# Refining an antibody Fv against a SpoVT-AbrB domain protein

The surface covered by this antibody Fv is a patch of β-strands and loops, where exposed hydrophobic side chains lie among polar and charged ones. It belongs to a SpoVT-AbrB domain-containing protein from Caldibacillus thermoamylovorans.

Target: MQLLNKWIKENVEVSLNKNNSIILPKWIRMKNDIIPGQEVIVSTHSGEIYIKRKLNESLENQMIISSRGSLWIPVEIRNRVKVESGTSFEVYTNDKKELKLVPVIKNIEKINN

Starting design: VH: QVQLQQSGADLVRPGASVKLSCTASGFTITTYLMHWVKQRPEQGLEWIGRINAQSGSTKYAPKFQDKATLTADTSSNTAYLQLSSLTSEDTAVYYCGRGVILSSWGQGTTLTVSS VL: DIVMTQSQKLMSTSVGDRVSITCKASQIIFEKLAWYQQKPGQSPKPLIYLAADRHTGVPDRFTGSGSGTDFTLTINNVQSDDLADYFCLQFISKIRTFGAGTKLELK

Structure prediction before any mutation:
Amino acid sequence: MQLLNKWIKENVEVSLNKNNSIILPKWIRMKNDIIPGQEVIVSTHSGEIYIKRKLNESLENQMIISSRGSLWIPVEIRNRVKVESGTSFEVYTNDKKELKLVPVIKNIEKINN
Amino acid sequence: QVQLQQSGADLVRPGASVKLSCTASGFTITTYLMHWVKQRPEQGLEWIGRINAQSGSTKYAPKFQDKATLTADTSSNTAYLQLSSLTSEDTAVYYCGRGVILSSWGQGTTLTVSS
Amino acid sequence: DIVMTQSQKLMSTSVGDRVSITCKASQIIFEKLAWYQQKPGQSPKPLIYLAADRHTGVPDRFTGSGSGTDFTLTINNVQSDDLADYFCLQFISKIRTFGAGTKLELK
Repeated sequence: MQLLNKWIKENVEVSLNKNNSIILPKWIRMKNDIIPGQEVIVSTHSGEIYIKRKLNESLENQMIISSRGSLWIPVEIRNRVKVESGTSFEVYTNDKKELKLVPVIKNIEKINN
Repeated sequence: QVQLQQSGADLVRPGASVKLSCTASGFTITTYLMHWVKQRPEQGLEWIGRINAQSGSTKYAPKFQDKATLTADTSSNTAYLQLSSLTSEDTAVYYCGRGVILSSWGQGTTLTVSS
Repeated sequence: DIVMTQSQKLMSTSVGDRVSITCKASQIIFEKLAWYQQKPGQSPKPLIYLAADRHTGVPDRFTGSGSGTDFTLTINNVQSDDLADYFCLQFISKIRTFGAGTKLELK
């Protein structure tokens, strides 16, 4: 029941802007109970970026979401995922109201939809 | 509601140590960074440091590296600031604060170091 | 350490005026700046986070602006209740630093 469908792809892409932030659309924020000023933890695993409210052993990458949905991606995370300004991400969510950003890698492994 | 209740005013002699407390209600201190801030009379705010109560990890401003020790007791939901080798320069109001941007503040504790 | 400079230590104003309080960072901090208000005998009160976002309950006559290194807190239609000290804080670094503060008083 609760173990099988962990991540759902949302019909939206977000991009890392020149200020090294992404902007989460309001409907994504509302769907996942993300409010202005919300503290979130930004982490990475296997080249993907995770955004969670649940605290872990480290709060070093705890960031604030702006009233417009802007979220800064820390330099540590950007270096480990090897992304730069202009990179687009597919957005995934789960039933724990966590987000996952998957880089859209053009010119290499883009599969035809 | 979120509250940070700090210990009462304290009068101490130079050379002593003191431990100030900040007890949280309305949240668990392992879920937010806990900060300490110093304010001397008629002066500005100085950030002392912060603690992650979940891991025990601390960060201090260089000025306070050898003066302050931050600890936390998760069972009592309380953060502590210990100040050592007190001098008149340590006379101040000390605040605790919660979160990345210190969105909630305690009422402050007045410490007087009197020779 | 990132130095936050509030060049205006004391500002005199009148009720109804528009006042601009400045804060300059010694290096780029993007929008990772917060503003606080402190009245005599009280704890600091959060006003603005992320340079321009008002905390809940803060009147809209308080506006924050700027990014990078130069930031401004603007108070429109100053009220007597707005007479206080104002501090900026950078939070891009794990080691936070405050500006020295700007005192707003009546002429």

All structures are computed, and every effect on binding is a judgment from a prediction model's assessment of the interface, not a measurement. Numbering is sequential along each chain. Binder residues carry VH or VL; the rest are the target's. Each variant is made from and compared with the reference, the best design so far.

## 1. VL F30D

VL Phe30, in CDR-L1, grazes the target's Asn19 and Trp72. With aspartate here, the variant ranks worse than the start and is set aside. No reliable pose emerges to show why.

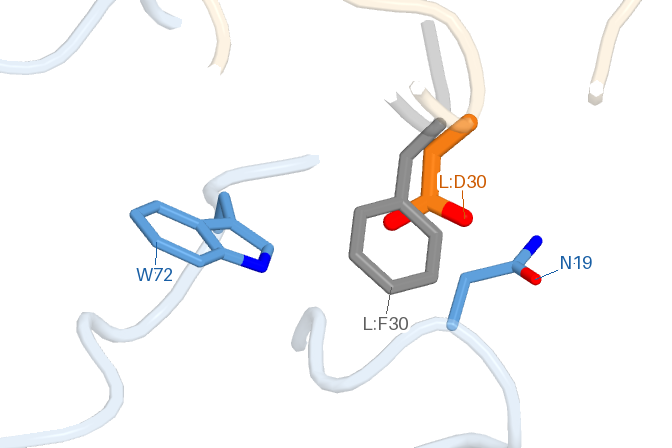
VL F30D is shown with the old side chain gray, the new one orange, and target Asn19 and Trp72 blue. Each close-up shows one of several predicted models, with close polar atoms joined by dashes; the description keeps to bonds found in a majority of the models.

## 2. VH T31V

VH Thr31, in CDR-H1, lightly contacts Leu55 and Gln62. Predicted binding is essentially unchanged with valine, and the reference stands. The similarly sized valine remains peripheral, while VH Gln54 loses a seemingly dispensable hydrogen bond to the Glu57 backbone.

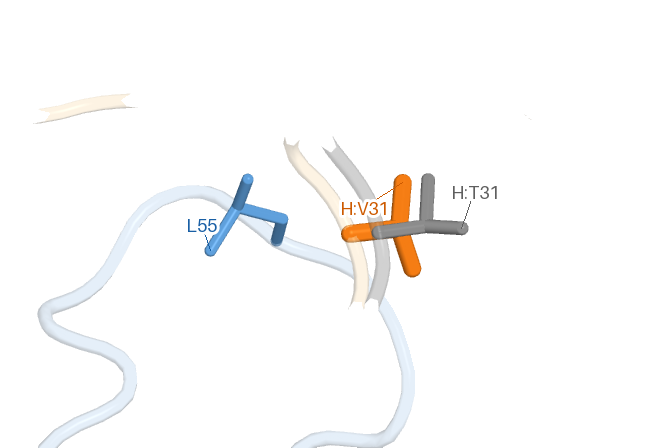
VH T31V appears beside target Leu55.

## 3. VL K32Q

VL Lys32, in CDR-L1, lies against Trp72. The glutamine variant outperforms the start in silico and becomes the reference.

Glutamine only brushes Trp72, and the VH Gln54 bond to Glu57 is lost. However, VL Glu31 gains a salt bridge to Arg68, VL Tyr49 reaches Pro36, and VL Leu50 meets Ile65. Removing a positive charge may free the neighboring glutamate to pair with the target.

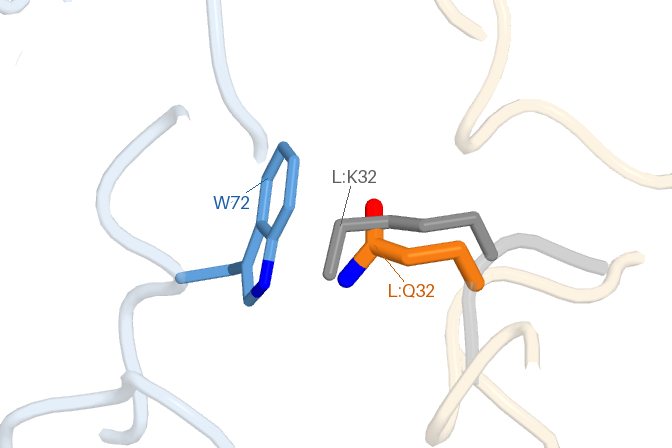
VL K32Q is drawn with target Trp72.

## 4. VL I92A

VL Ile92, in CDR-L3, rests on Trp72. Shortening it to alanine is predicted to be damaging, so isoleucine stays. Alanine scarcely reaches the ring, and packing disappears between VH Ile101 and Ile64, VL Tyr49 and Pro36, and VL Leu50 and Ile65. In this background, the larger side chain may steady the whole interface.

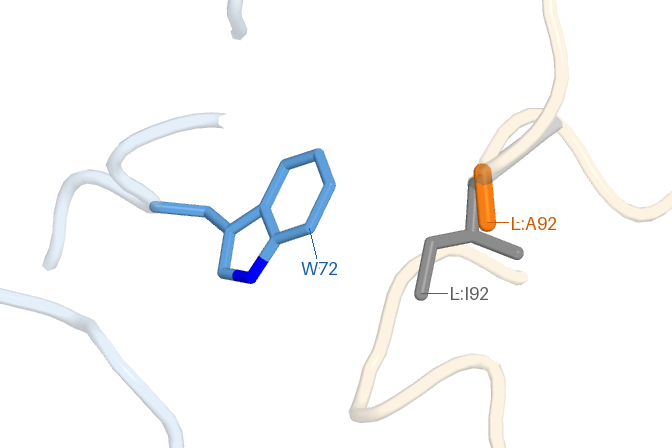
VL I92A is shown beside target Trp72.

## 5. VH Y32H/G99I and VL F30W/K94N

VH Tyr32 packs against Glu39, which VH Gly99 skims. VL Phe30 leans on Asn19, and VL Lys94 just reaches Glu60 and Glu76. Predicted binding is much weaker, and the set is discarded. No dependable pose results. Added bulk at VH 99 or VL 30 could crowd the interface, but no mutation is isolated.

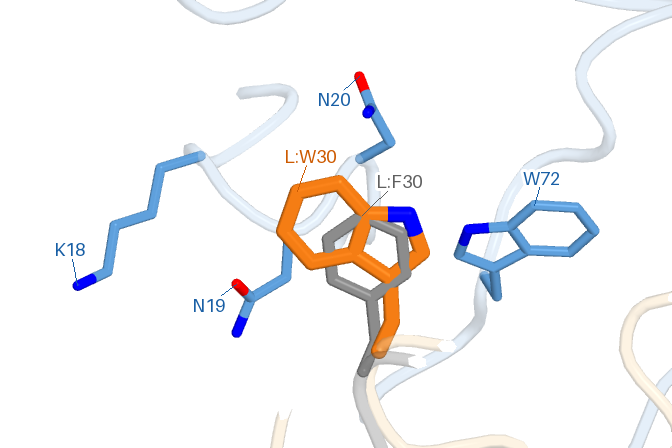
VL F30W appears among target Lys18, Asn19, Asn20 and Trp72.

## 6. VH T31S/N52V and VL F30D

VH Thr31 grazes Leu59 and Gln62, while VH Asn52, in CDR-H2, contacts Leu59 and hydrogen-bonds to Glu60. VL Phe30 rests on Asn19. The combination ranks better and becomes the reference.

VL Asp30 now packs against Asn19 and Trp72 and hydrogen-bonds to Asn20 and Trp72, whose amide and indole groups suit a carboxylate. VL Gln32 also settles against Trp72, and VH Ser31 against Leu55. VH Val52 hardly touches Glu60, which gains a hydrogen bond from VH Ser57 and a salt bridge with VL Lys94.

These gains plausibly outweigh lost packing at Pro36 and Ile65. Since VL F30D alone underperformed in variant 1, its effect appears to depend on VL Gln32, the VH mutations, or both.

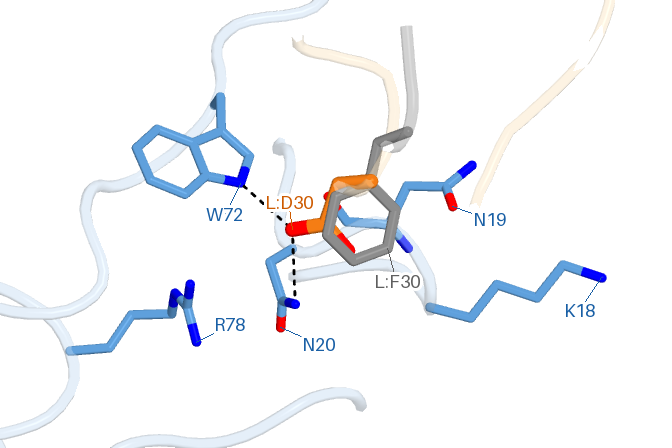
VL F30D is drawn with target Lys18, Asn19, Asn20, Trp72 and Arg78.

## 7. VL I92A

VL Ile92 still lies against Trp72 in the new reference. This time alanine is predicted to be tolerated, though it is not adopted. Its own contact fades as before, but the others survive, perhaps because VL Asp30 and VL Gln32 now support the tryptophan.

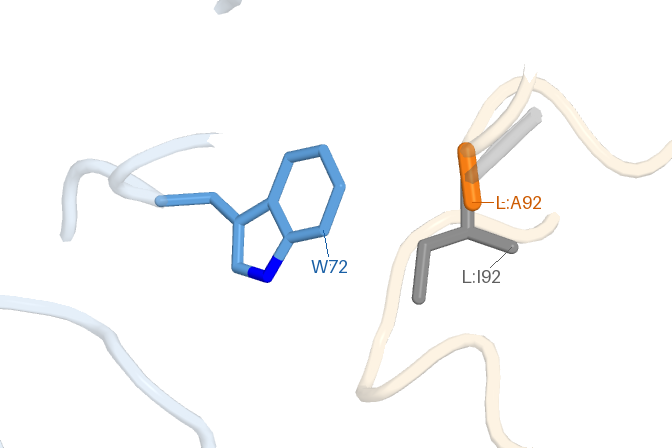
VL I92A appears next to target Trp72.

## 8. VH V100S and VL D30N/D53N/I92P

VH Val100, in CDR-H3, packs among Glu39, Gln62 and Ile64, and its backbone hydrogen-bonds to Glu39. VL Asp30 engages Asn19, Asn20 and Trp72, VL Asp53 in CDR-L2 hydrogen-bonds to target Ser67, and VL Ile92 contacts Trp72.

The variant ranks far worse and is dropped. Its pose is uncertain, but losing nonpolar packing and acidic groups together is a plausible cause.

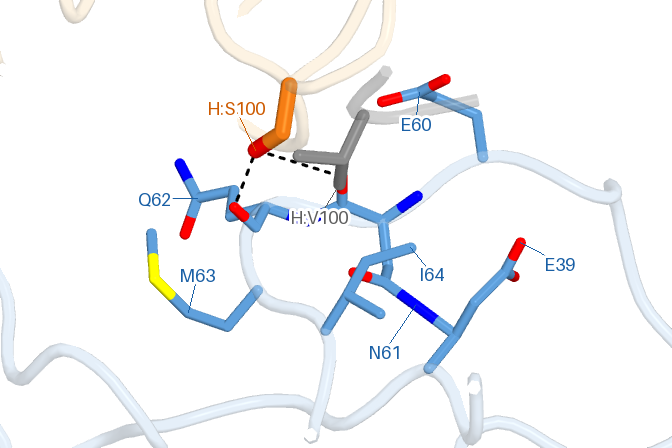
VH V100S is shown with target Glu39 and Glu60 through Ile64.

## 9. VH V100Y

Tyrosine replaces VH Val100 at its seat among Glu39, Gln62 and Ile64. Predicted binding is reduced, so valine remains. Tyrosine preserves those contacts and adds Met63, while VH Leu33 gains Leu59. The contacts do not explain the decline, a reminder that touching more of the target need not mean fitting it better.

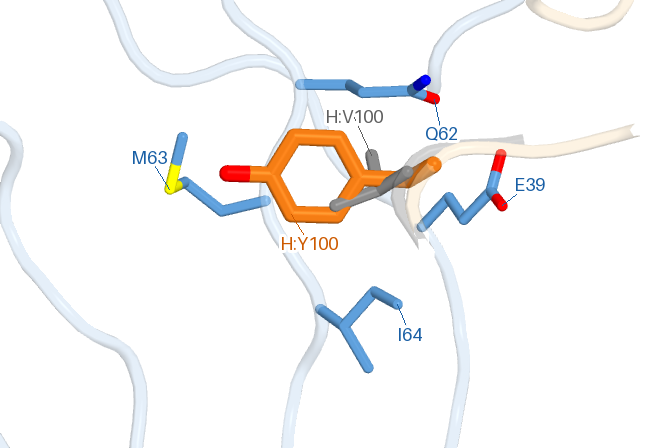
VH V100Y appears among target Glu39, Gln62, Met63 and Ile64.

## 10. VL Y49H

The framework residue VL Tyr49 covers Gly37 and Ile64. Histidine underperforms in silico and is not kept. Its smaller, more polar ring only skims both, suggesting that this patch needs tyrosine's broader face.

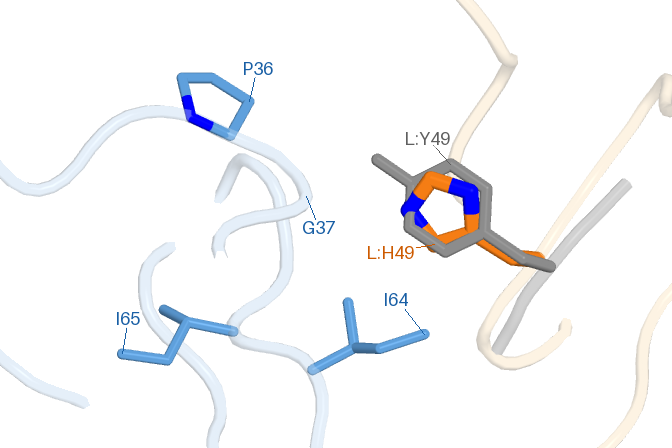
VL Y49H is drawn with target Pro36, Gly37, Ile64 and Ile65.

## 11. VH V52N/I101M and VL E31N

VH Val52 brushes Glu60, VH Ile101 packs against Ile64, and VL Glu31 contacts and hydrogen-bonds to Asn19. This variant ranks worse, leaving the reference in place.

VH Asn52 meets Leu55 and VH Met101 retains Ile64, but VL Asn31 leaves Asn19. VL Asp30 loses its Asn19 packing and Asn20 bond, and the salt bridge from VL Lys94 to Glu60 breaks. The thinner polar network probably accounts for the decline.

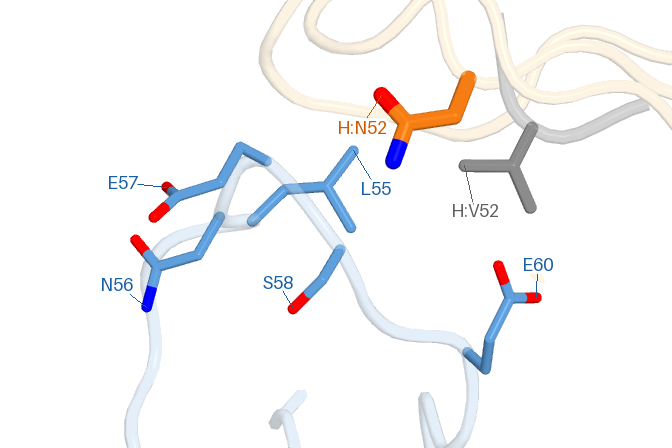
VH V52N is shown near target Leu55 through Ser58 and Glu60.

## 12. VH R50M and VL Q32D/L50A

VH Arg50 forms a salt bridge with Glu60, VL Gln32 lies against Trp72, and VL Leu50 covers Ile64 and Ser66. The mutations are predicted to be severely damaging and are discarded. The Fv cannot be placed reliably, possibly because a charge pair and hydrophobic packing are removed at once.

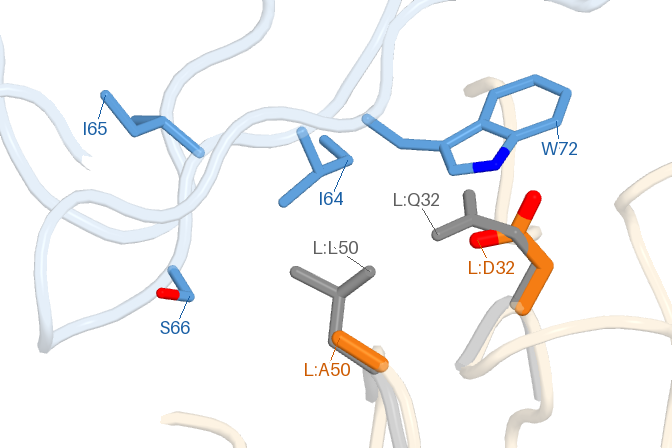
VL L50A/Q32D is overlaid on the reference pose beside target Ile64, Ile65, Ser66 and Trp72.

## 13. VL I92L

VL Ile92, resting on Trp72, becomes its isomer leucine. Predicted binding is weaker, and isoleucine is retained. Leucine still contacts the ring, but VH Ile101 loses its packing against Ile64, as in variant 4. The different branching may shift how the Fv sits.

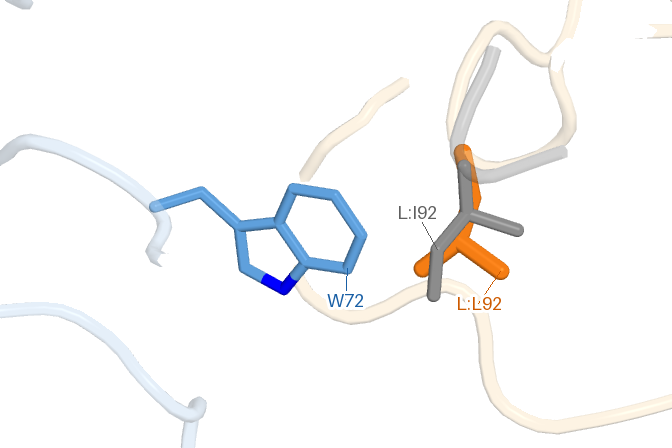
VL I92L appears beside target Trp72.

## 14. VH Y32W/R50K/V100A and VL E31K

VH Tyr32 and VH Val100 both contact Glu39, with the valine also reaching Gln62 and Ile64. VH Arg50 pairs with Glu60, and VL Glu31 bonds to Asn19. The variant underperforms greatly in silico and is rejected. With no trustworthy pose, reduced central packing and the charge reversal in CDR-L1 are only candidate explanations.

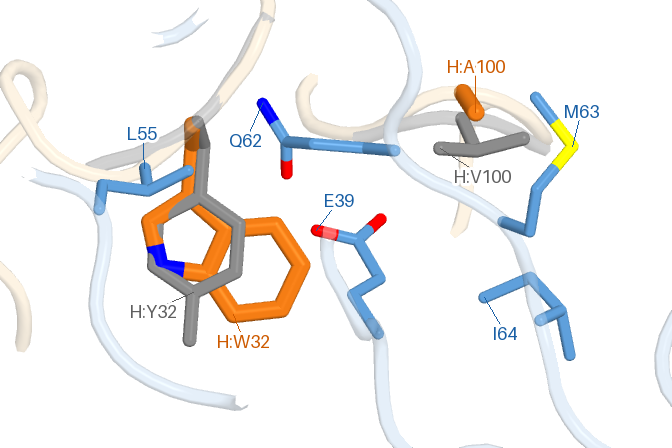
VH V100A/Y32W is laid onto the reference pose with target Glu39, Leu55 and Gln62 through Ile64.

## 15. VH S31F/V52L and VL Q32K/L50H

VH Ser31 contacts Leu55, VH Val52 grazes Glu60, VL Gln32 meets Trp72, and VL Leu50 spans Ile64 and Ser66. Predicted binding is sharply reduced, so nothing carries forward. No clear pose emerges. Undoing variant 3 may contribute, as may placing a polar histidine over Ile64.

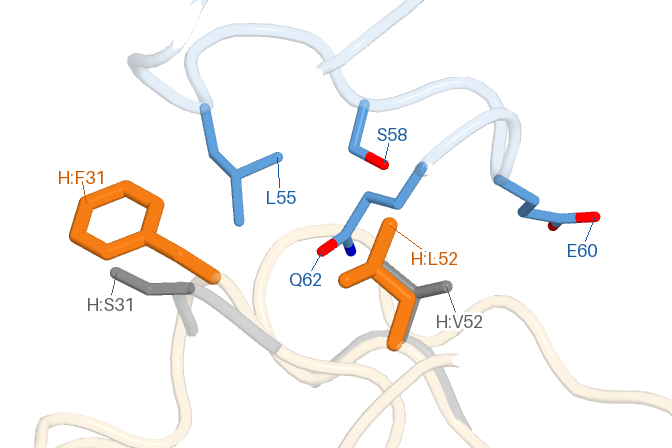
VH S31F/V52L is superimposed on the reference pose near target Leu55, Ser58, Glu60 and Gln62.

## 16. VH Y32T and VL L50G/D53V/K94R

VH Tyr32 packs against Glu39, and VL Leu50 against Ile64 and Ser66. VL Asp53 hydrogen-bonds to target Ser67, while VL Lys94 pairs with Glu60 and Glu76. The variant ranks far worse and is set aside.

VL Arg94 keeps the salt bridges and adds hydrogen bonds to Asn61 and the Glu60 backbone. However, VH Thr32 leaves Glu39, VL Val53 trades hydrogen bonds for packing, and neither VL Gly50 nor VL Tyr49 covers Ile64. New polar contacts apparently cannot repay those losses.

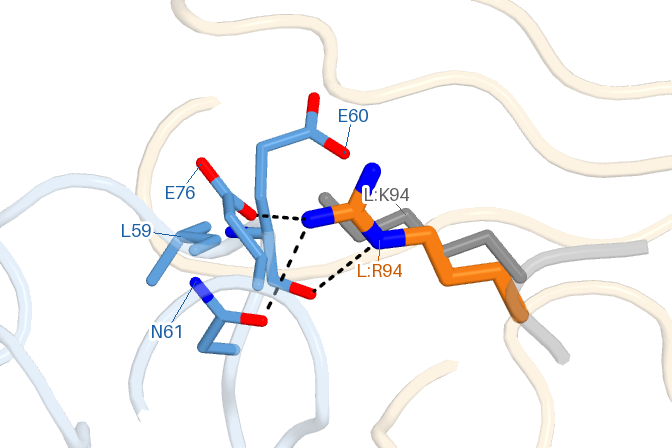
VL K94R is drawn with target Leu59, Glu60, Asn61 and Glu76.

## 17. VH S31D/I101S and VL I29V/I92A

VH Ser31 rests on Leu55, VH Ile101 on Ile64, and VL Ile92 on Trp72; VL Ile29 has no persistent target contact. Together the mutations are predicted to be advantageous, and the variant becomes the reference.

VH Asp31 only brushes Leu59 and Gln62, and VH Ser101 skims Ile64. Yet VL Phe91 now packs against Ile64, VL Ala92 sits against Trp72, and VL Ser67 hydrogen-bonds to Asn19. Smaller side chains may let VL settle closer, although no single mutation can take the credit.

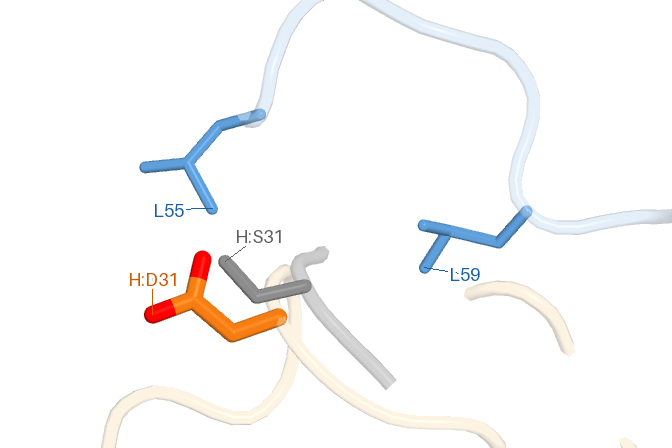
VH S31D appears with target Leu55 and Leu59.

## What the target wants from a binder

Variant 17 is the best overall and ranks far better than the start, with a confidently predicted interface. It carries VH T31D/N52V/I101S and VL I29V/F30D/K32Q/I92A.

Final design: VH: QVQLQQSGADLVRPGASVKLSCTASGFTITDYLMHWVKQRPEQGLEWIGRIVAQSGSTKYAPKFQDKATLTADTSSNTAYLQLSSLTSEDTAVYYCGRGVSLSSWGQGTTLTVSS VL: DIVMTQSQKLMSTSVGDRVSITCKASQIVDEQLAWYQQKPGQSPKPLIYLAADRHTGVPDRFTGSGSGTDFTLTINNVQSDDLADYFCLQFASKIRTFGAGTKLELK

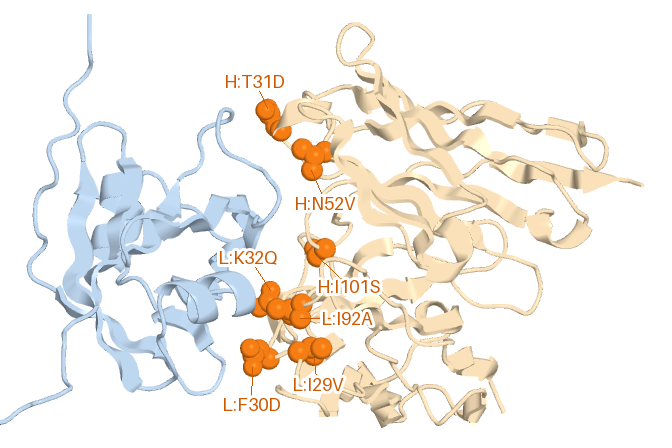
The final complex shows the target in pale blue, the binder in pale orange, and side chains that differ from the start as orange spheres.

The predictions favor hydrophobic cover over Ile64, supplied by a compact VH Val100, aliphatic VL Leu50, and aromatic VL Tyr49 and VL Phe91, with VH Tyr32 against Glu39. At Trp72 they favor neutral VL Gln32 over lysine and, in the right surroundings, a hydrogen-bonding VL Asp30 and a small VL Ala92.

Around this center, the favored design matches charges: VH Arg50 and VL Lys94 meet Glu60, the lysine also reaches Glu76, and VL Glu31 meets Arg68. VL Asp53 accepts hydrogen bonds from target Ser67. These positions were mutated only in combinations, so their individual worth is inferred.

The predictions disfavor a bulky tyrosine at VH 100, histidine at VL 49, leucine at VL 92, and sets of mutations that strip central packing and polar anchors together. They also favor retesting a mutation once its neighbors change, as VL F30D and VL I92A illustrate.